# Shaping an antibody against a CdiA nuclease domain

Our target is a bacterial tRNA nuclease CdiA C-terminal domain-containing protein: MSKKYEVVVKTDLIDSPHDHEMTAAVILAHHFKTNVIFLRPERKKTPDIEANGTKWEVKSPKGDGRKTIDNNLRTARKQSHNIVIDLRRAKLHQKKAEARIRYYLASGPHDIKRLKIITKARKIIDIL

Our starting binder is an antibody Fv: VH: EVQLVQSGAEVKKPGASVKVSCEASGYNITDYAINWVRQATGQGPEWMGWMKVKTGVKGYAQKFQGRVTLTGDTSISTAYMELSSLRSEDTAVYYCARLLRPKGRFGFLGSDLWGRGTLVTVSS VL: DIVMTQSPSILSASVGDRVTITCRASQTVGNYLAWYQQKPAEAPKLLIYKASTLQSGVPSRFSGSGSGTEFTLTISSLQPDDFGIYYCQQLRRYPTNFGQGTKVEIK

Structure prediction before any mutation:
């Protein structure tokens, strides 16, 4: 009997997540084995989602350059110490994107506590 | 041809639960969200929540959070609304409705297709 | 919550009259406003969405206008089939609540 974890939207209706963001949340809910909530942005630095009390920033890069990864990590760090990079829409090859993320984390000081990747195959990779 | 077919009227005692079904016919239920709205006699409609049946992604009115459960089964083109811990003030007609959405952005413009309603009566 | 207030609550009118129903929101909803008609013992029927866009199959005598906090549904020449209760609904913020309704009845 399969378990069904809920994804609940609490944003304003006009700020509802896009379909790709909803799919990412469903993938995360199954991985965490818990409900995932899209948070209402009530402050400038509100993370996108909450799962089991942990707040995550989710980025979904579309580009094919290494600067795309760096820019997404830089902006995500401003919002949360817990980051998900959803590669399902990225034009950059997955292994190159993974390598760039690992390089970024190794290349200097950062405040990231947790980092997960959603692969093109809808799998989760724990980087941190 | 295109319709939402709801389950029949129900009579319940306080403290019980009710589960209303809503079957989509003539269109693909996975293309839209299903909205749930109730209406007590002589009153205006009251929004309860919505769900995309394909993904299970949903939103609830806070008033019903914890009492309402929205589910679905795409294999039989059906959405469900379950309301628990029923009280006499939950007596109403319960509607499912298809949400009309804008292109390219998830959001809602209104409900363009409605079921006929399911009367739920809660009495001791 | 956004409070949606309709006026008038009851409107008595004759066939052929021009009818105007107002819906006011307690805070801006932009143009995320729908209008519905409900006849006795029936589900609501969508008339207008995005404040002014006529739903397919709805007669052209129905029109909607307004933005922000004040909205109007107009029936240019009332027909016998138009008697019933009219509701507005805002779709900007949860909960996407309705107005309390305006009953249009035969004078």

We call its heavy and light chains HC and LC, number each chain sequentially, and leave target residues without a chain prefix. Every structure and outcome here comes from a model's prediction, not from an experiment.

The site lies near the target's N-terminus. CDR-H2 runs alongside a strand containing V7 and V9, CDR-L3 meets the following loop at D12 and L13, and CDR-H3 reaches a helix bearing D19 and M22. We compare each mutant with the parent, meaning the best design so far.

## 1. Both CDR3 loops

With HC F106Y + HC G107N + LC Y94R, the binder is predicted to hold the target more loosely. LC Y94 packs against target V9, T11 and L13. Arginine trades that for backbone hydrogen bonds and packing on K10, while bringing positive charge near target R40. HC Y106 keeps M22 but loses S16, and HC N107 finds no steady partner. Lost packing may be the cost.

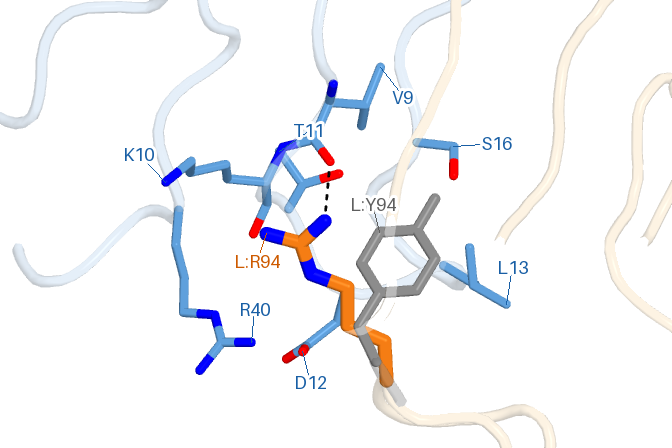
LC Y94R near target V9, K10, T11 and L13, with the old side chain gray, the new one orange and the target blue. In every panel, a dashed line is a polar contact in that particular model; the description keeps to bonds found in a majority of the models.

## 2. CDR-H2

The modelled interface after HC K54D + HC V57A is plausibly less stable. Alanine still touches target V7 but no longer reaches M22. Position 54 has no steady contact either way, yet the salt bridge from HC K52 to target D19 disappears. New hydrogen bonds from CDR-H3 to the target backbone apparently do not compensate.

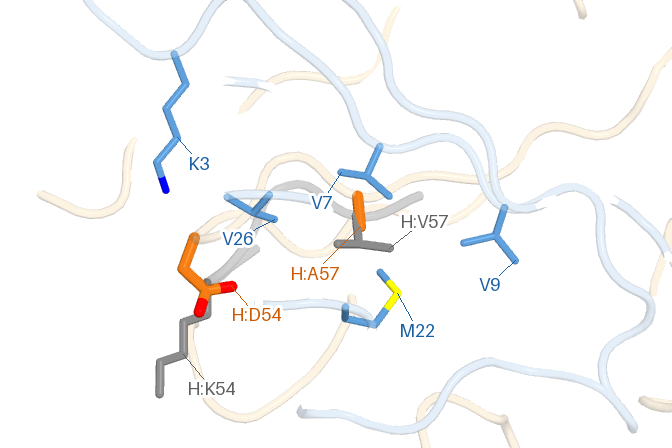
HC V57A and HC K54D near target V7, V9 and M22.

## 3. CDR-H3 and CDR-L3

HC F106G + LC R93K + LC Y94T presumably makes a binder far inferior to the parent. The model cannot place it reliably, so we reason from the old contacts. We remove the rings lying on target M22 and L13 and alter the salt bridge partner of D12. Lysine preserves the charge, but glycine and threonine offer much less packing surface.

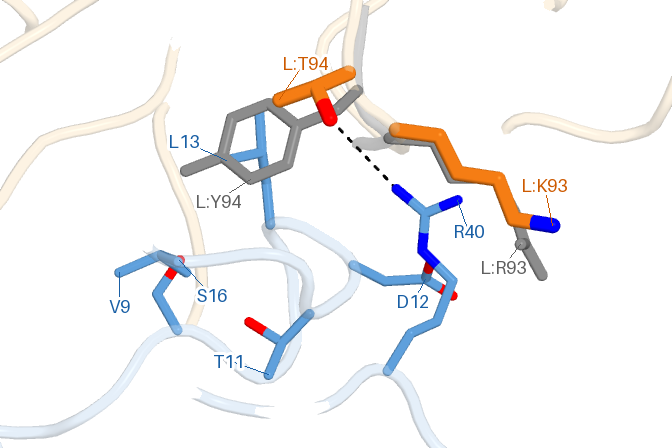
LC Y94T and LC R93K near target T11, D12 and L13.

## 4. Two heavy-chain loops

Once we adopt HC K54D + HC G56N + HC F106Y, predicted binding stays about as before. Glycine only grazes target V7, whereas HC N56 hydrogen-bonds to the backbone at K3, Y5 and V7. HC Y106 hydrogen-bonds with S16 and P17 and packs on D19 and M22. However, HC K52 loses D19 and HC Y60 loses E6, so gains and losses may cancel.

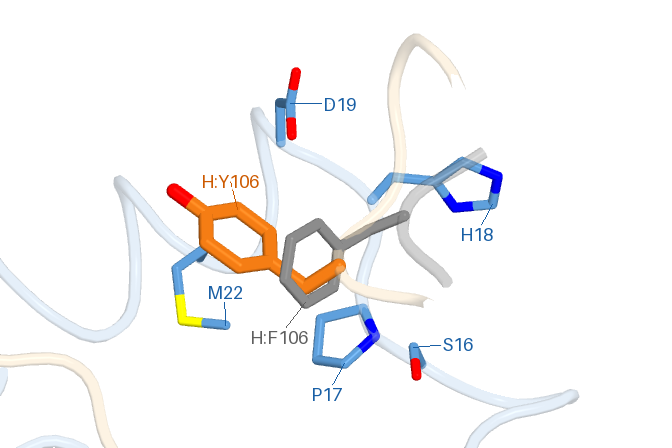
HC F106Y near target S16, P17, D19 and M22.

## 5. CDR-H2 and CDR-L3

After HC K52R + LC R93L + LC Y94S, the predicted interface is far less stable, with no dependable pose. Leucine cannot form the salt bridge to target D12, and serine can hardly cover V9 and L13 as tyrosine does. HC R52 keeps the charge facing D19, though with a different shape. We cannot separate these effects.

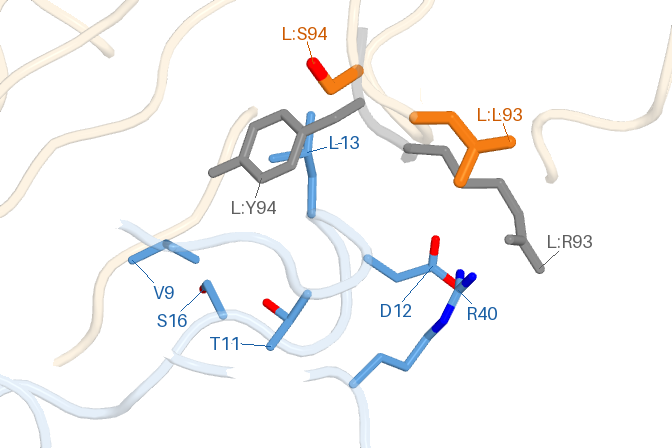
LC R93L and LC Y94S near target V9, D12 and L13.

## 6. CDR-H1 and CDR-H3

For binding, HC A33P + HC R101Q + HC F106Y is expected to be much inferior to the parent. No clear arrangement emerges. Glutamine removes the charge that HC R101 pairs with target D19, while proline may distort CDR-H1 from a position without steady target contact. The tyrosine, tolerated in mutant 4, seems a less likely cause.

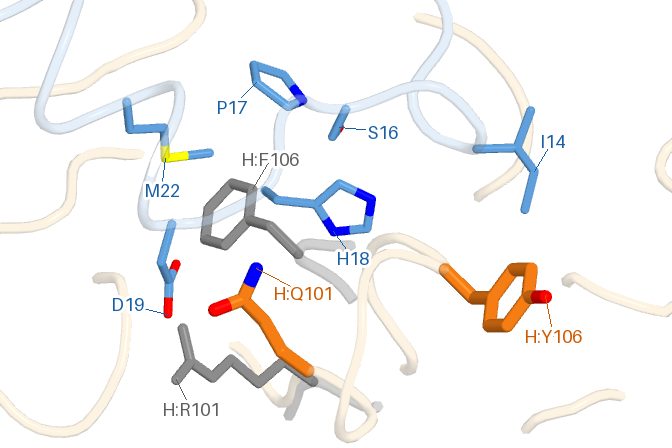
HC F106Y and HC R101Q, overlaid on the parent's pose, near target S16, D19 and M22.

## 7. A pair of tyrosines

With HC F106Y + LC R92Y, the binder is predicted to bind far more loosely, and its placement is uncertain. One mutation merely adds a hydroxyl to the ring on target S16 and M22. The other changes a residue that bonds to L13 through its backbone, which tyrosine could also do. These contacts do not explain the drop.

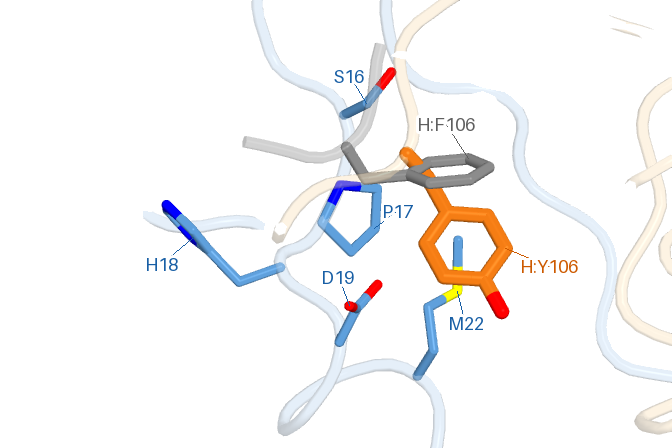
HC F106Y near target S16, H18 and M22.

## 8. Positions 52, 57 and 93

The computed interface after HC K52A + HC V57L + LC R93Q is much less stable. We get no trustworthy pose, but two salt bridges necessarily go: HC K52 to target D19, and LC R93 to D12. Leucine may also crowd the space against V7 and M22.

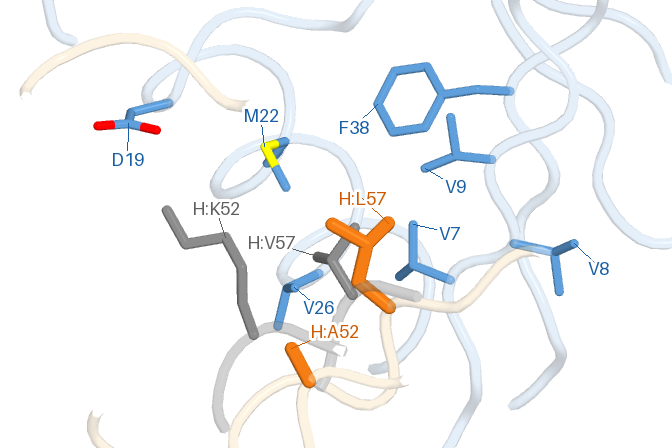
HC V57L and HC K52A near target V7, D19 and M22.

## 9. Along the strand and helix

HC K58H + HC R105G + HC F106T presumably leaves the binder far behind the parent, and the model settles on no pose. HC K58 pairs its backbone with target V7 and V9 and its charge with E6. Histidine, shorter and mostly neutral, is a doubtful substitute. The smaller CDR-H3 residues probably also surrender packing on H18 and M22.

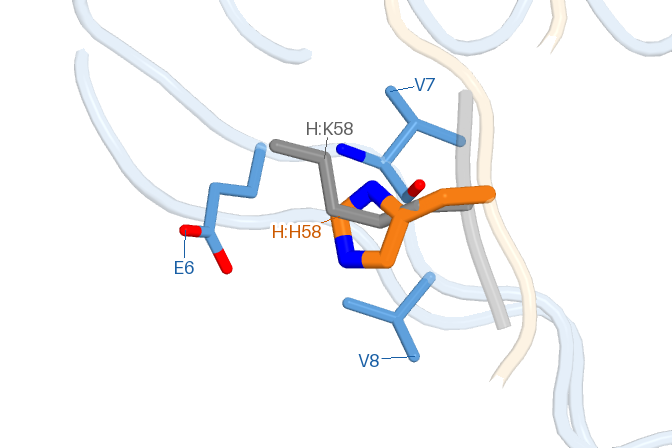
HC K58H near target E6, V7 and V8.

## 10. Positions 54 and 92

Once HC K54D + LC R92Y is in place, the binder is expected to bind about as before. LC Y92 packs on target I14, replacing a backbone bond to L13. HC Y60 loses E6, and HC K52 loses D19, as in both earlier K54D mutants. Perhaps the new aspartate draws that lysine away. We still keep the starting design.

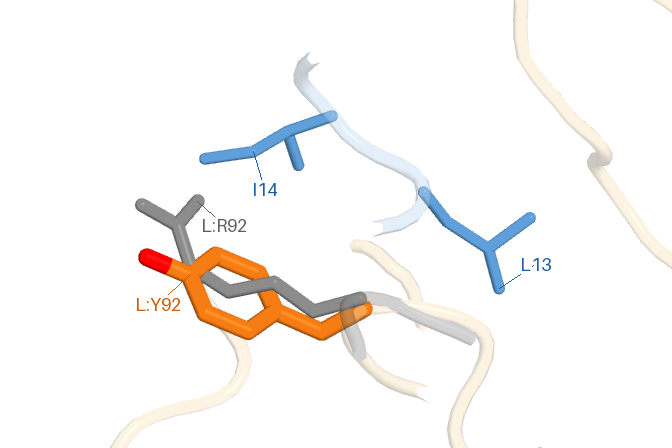
LC R92Y near target L13 and I14.

## 11. CDR-H2 and CDR-H3

After HC T55L + HC G56N + HC G107N, the predicted interface is more stable. Leucine packs on target V26, which threonine only brushes, a natural hydrophobic match. HC N56 hydrogen-bonds to the backbone of Y5 and V7 and packs on E6. HC N107 hardly meets L13, and HC Y60 loses E6. The contacts point toward CDR-H2, though no mutation is tested alone. All three enter our new parent.

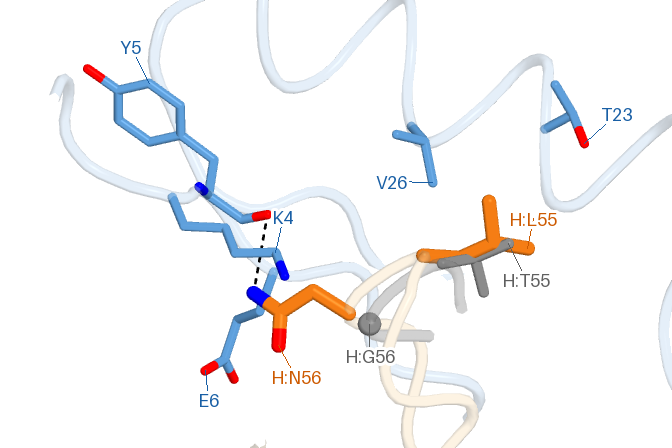
HC G56N and HC T55L near target Y5, E6 and V26.

## 12. Positions 106 and 94

HC F106Y + LC Y94R presumably makes the binder inferior to this parent. The HC ring shifts from target M22 to I14. LC R94 hydrogen-bonds with V9, T11 and D12 but gives up tyrosine's packing on L13, which LC T96 now touches. LC R92 loses its backbone bond to I14. Leaving M22 may be part of the penalty.

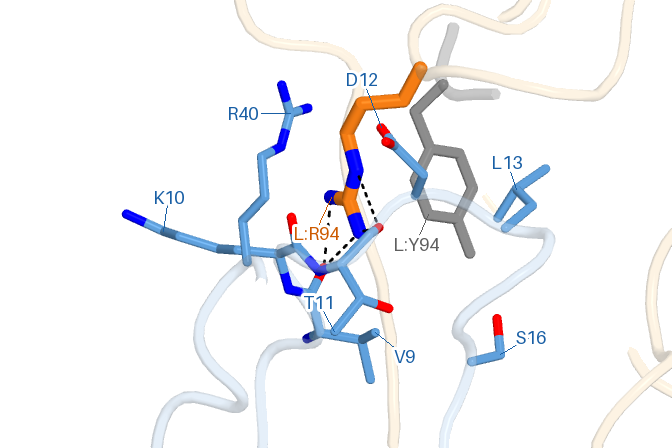
LC Y94R near target V9, T11, D12 and L13.

## 13. Positions 58 and 93

With HC K58W + LC R93Y, predicted binding is far looser, and no convincing complex forms in the model. Both original residues make salt bridges, to target E6 and D12 respectively. Neutral rings cannot replace that charge pairing, and their bulk may add strain.

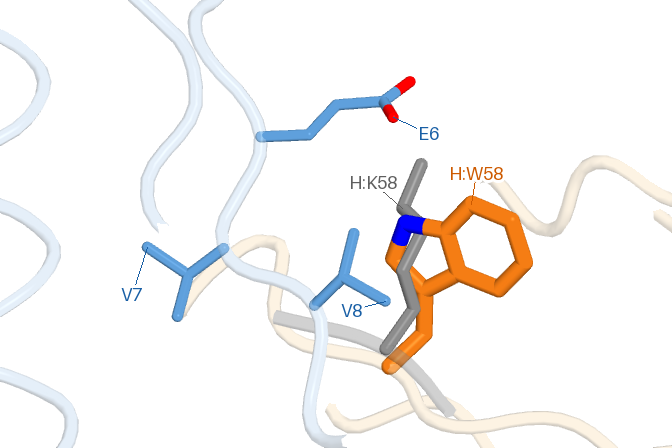
HC K58W near target E6, V7 and V8.

## 14. A pair of glutamates

The modelled interface after HC P102E + LC Y94E is much less stable, leaving the pose unresolved. LC Y94 now rests on target T11, D12 and L13, so glutamate would put negative charge beside an aspartate. HC P102 has no steady contact, but may help shape CDR-H3.

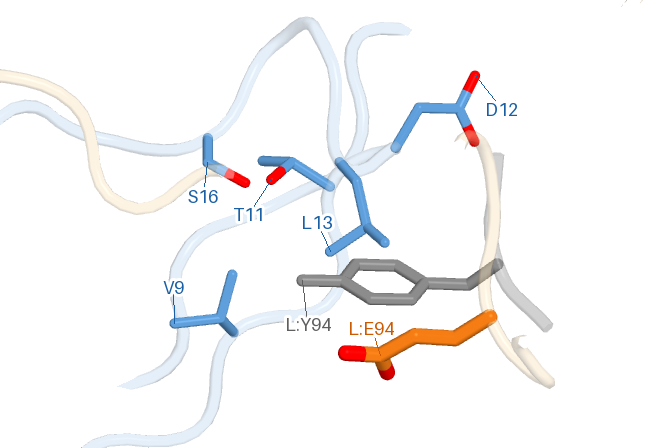
LC Y94E near target T11, D12 and L13.

## 15. Positions 50, 58 and 91

HC W50F + HC K58Y + LC L91I is predicted to be far inferior to the parent, with no reliable placement. Again we remove the charge facing target E6. We also shrink the ring on V9 and reshape a residue that just skims L13. The lost salt bridge is a recurring suspect, but never an isolated one.

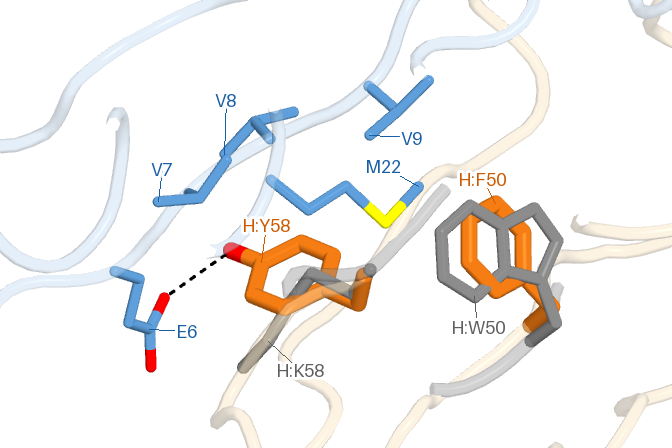
HC K58Y and HC W50F near target E6, V7 and V9.

## 16. Positions 57, 106 and 92

Once we adopt HC V57A + HC F106Y + LC R92Y, the binder is predicted to bind more tightly. HC Y106 keeps target M22, adds packing on D19 and hydrogen-bonds with S16 and P17. HC A57 retains M22 but releases V7, while LC Y92 preserves arginine's contacts with L13 and I14. HC K54 gains a bond to K4; HC N56 loses Y5 and HC K52 loses M22.

Recall these same tyrosines in mutant 7. The different outcome suggests that context matters, perhaps because alanine makes room near M22, or because of the inherited mutations. This becomes the parent.

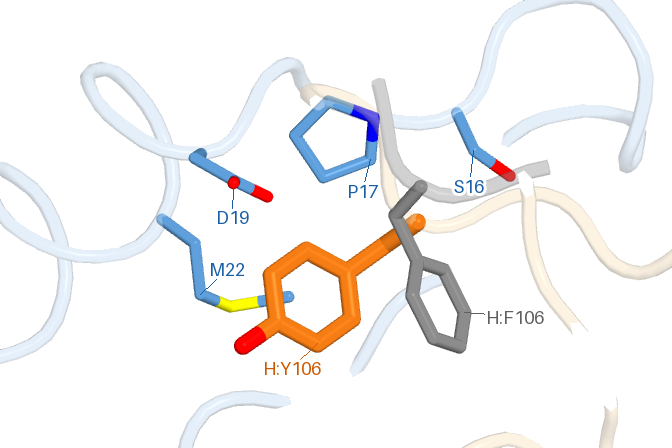
HC F106Y near target S16, P17, D19 and M22.

## 17. Positions 54 and 94

After HC K54D + LC Y94R, the computed interface is more stable. HC D54 keeps the backbone hydrogen bond to target K4, and its charge may suit that lysine better. LC R94 gives up L13 but packs on K10 and T11 and hydrogen-bonds with V9 and D12. Both mutations appeared in weaker mutants earlier, so their value seems to depend on their surroundings. We carry both forward.

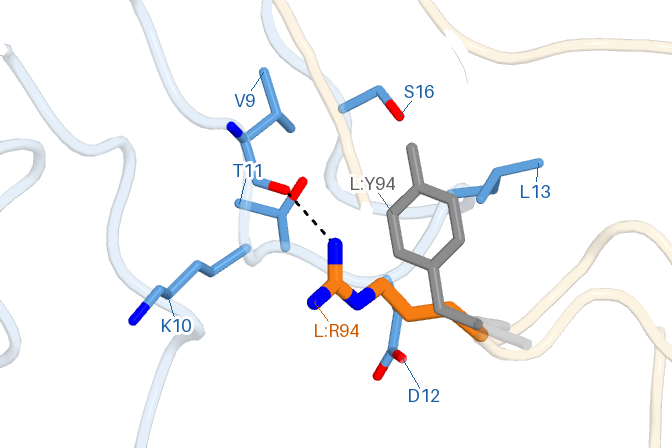
LC Y94R near target V9, K10, T11 and D12.

## What this target wants

Mutant 17 is our best design, predicted to bind far better than the start. It carries HC K54D + T55L + G56N + V57A + F106Y + G107N and LC R92Y + Y94R.

Its sequence is: VH: EVQLVQSGAEVKKPGASVKVSCEASGYNITDYAINWVRQATGQGPEWMGWMKVDLNAKGYAQKFQGRVTLTGDTSISTAYMELSSLRSEDTAVYYCARLLRPKGRYNFLGSDLWGRGTLVTVSS VL: DIVMTQSPSILSASVGDRVTITCRASQTVGNYLAWYQQKPAEAPKLLIYKASTLQSGVPSRFSGSGSGTEFTLTISSLQPDDFGIYYCQQLYRRPTNFGQGTKVEIK

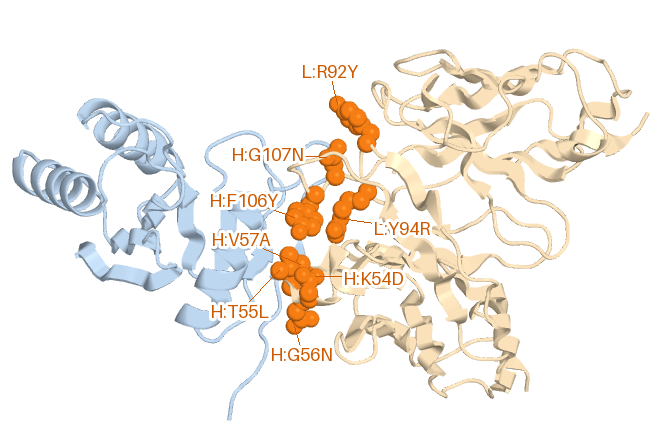
The whole final complex, with the target pale blue, the binder pale orange and the changed side chains as orange spheres.

The predictions favor positive charges facing three target acids: HC K58 at E6, HC R101 at D19 and LC R93 at D12. Every mutant replacing one fares far worse, although always alongside other mutations. The HC K52 salt bridge, by contrast, is absent from the final interface.

They also favor covering the hydrophobic patches, with HC W50 on target V9, HC L55 on V26, a small HC A57 and an aromatic HC Y106 on M22, HC F108 on L13, and LC Y32 and Y92 on I14. Exposed target backbone finds hydrogen-bond partners in HC N56, HC K58, HC R105 and LC R94.

On this evidence, avoid neutralizing those three charges, shrinking HC 106, or putting a small or acidic residue at LC 94. And judge mutations in combination, because the same side chain can belong to a weaker predicted binder in one setting and a stronger one in another.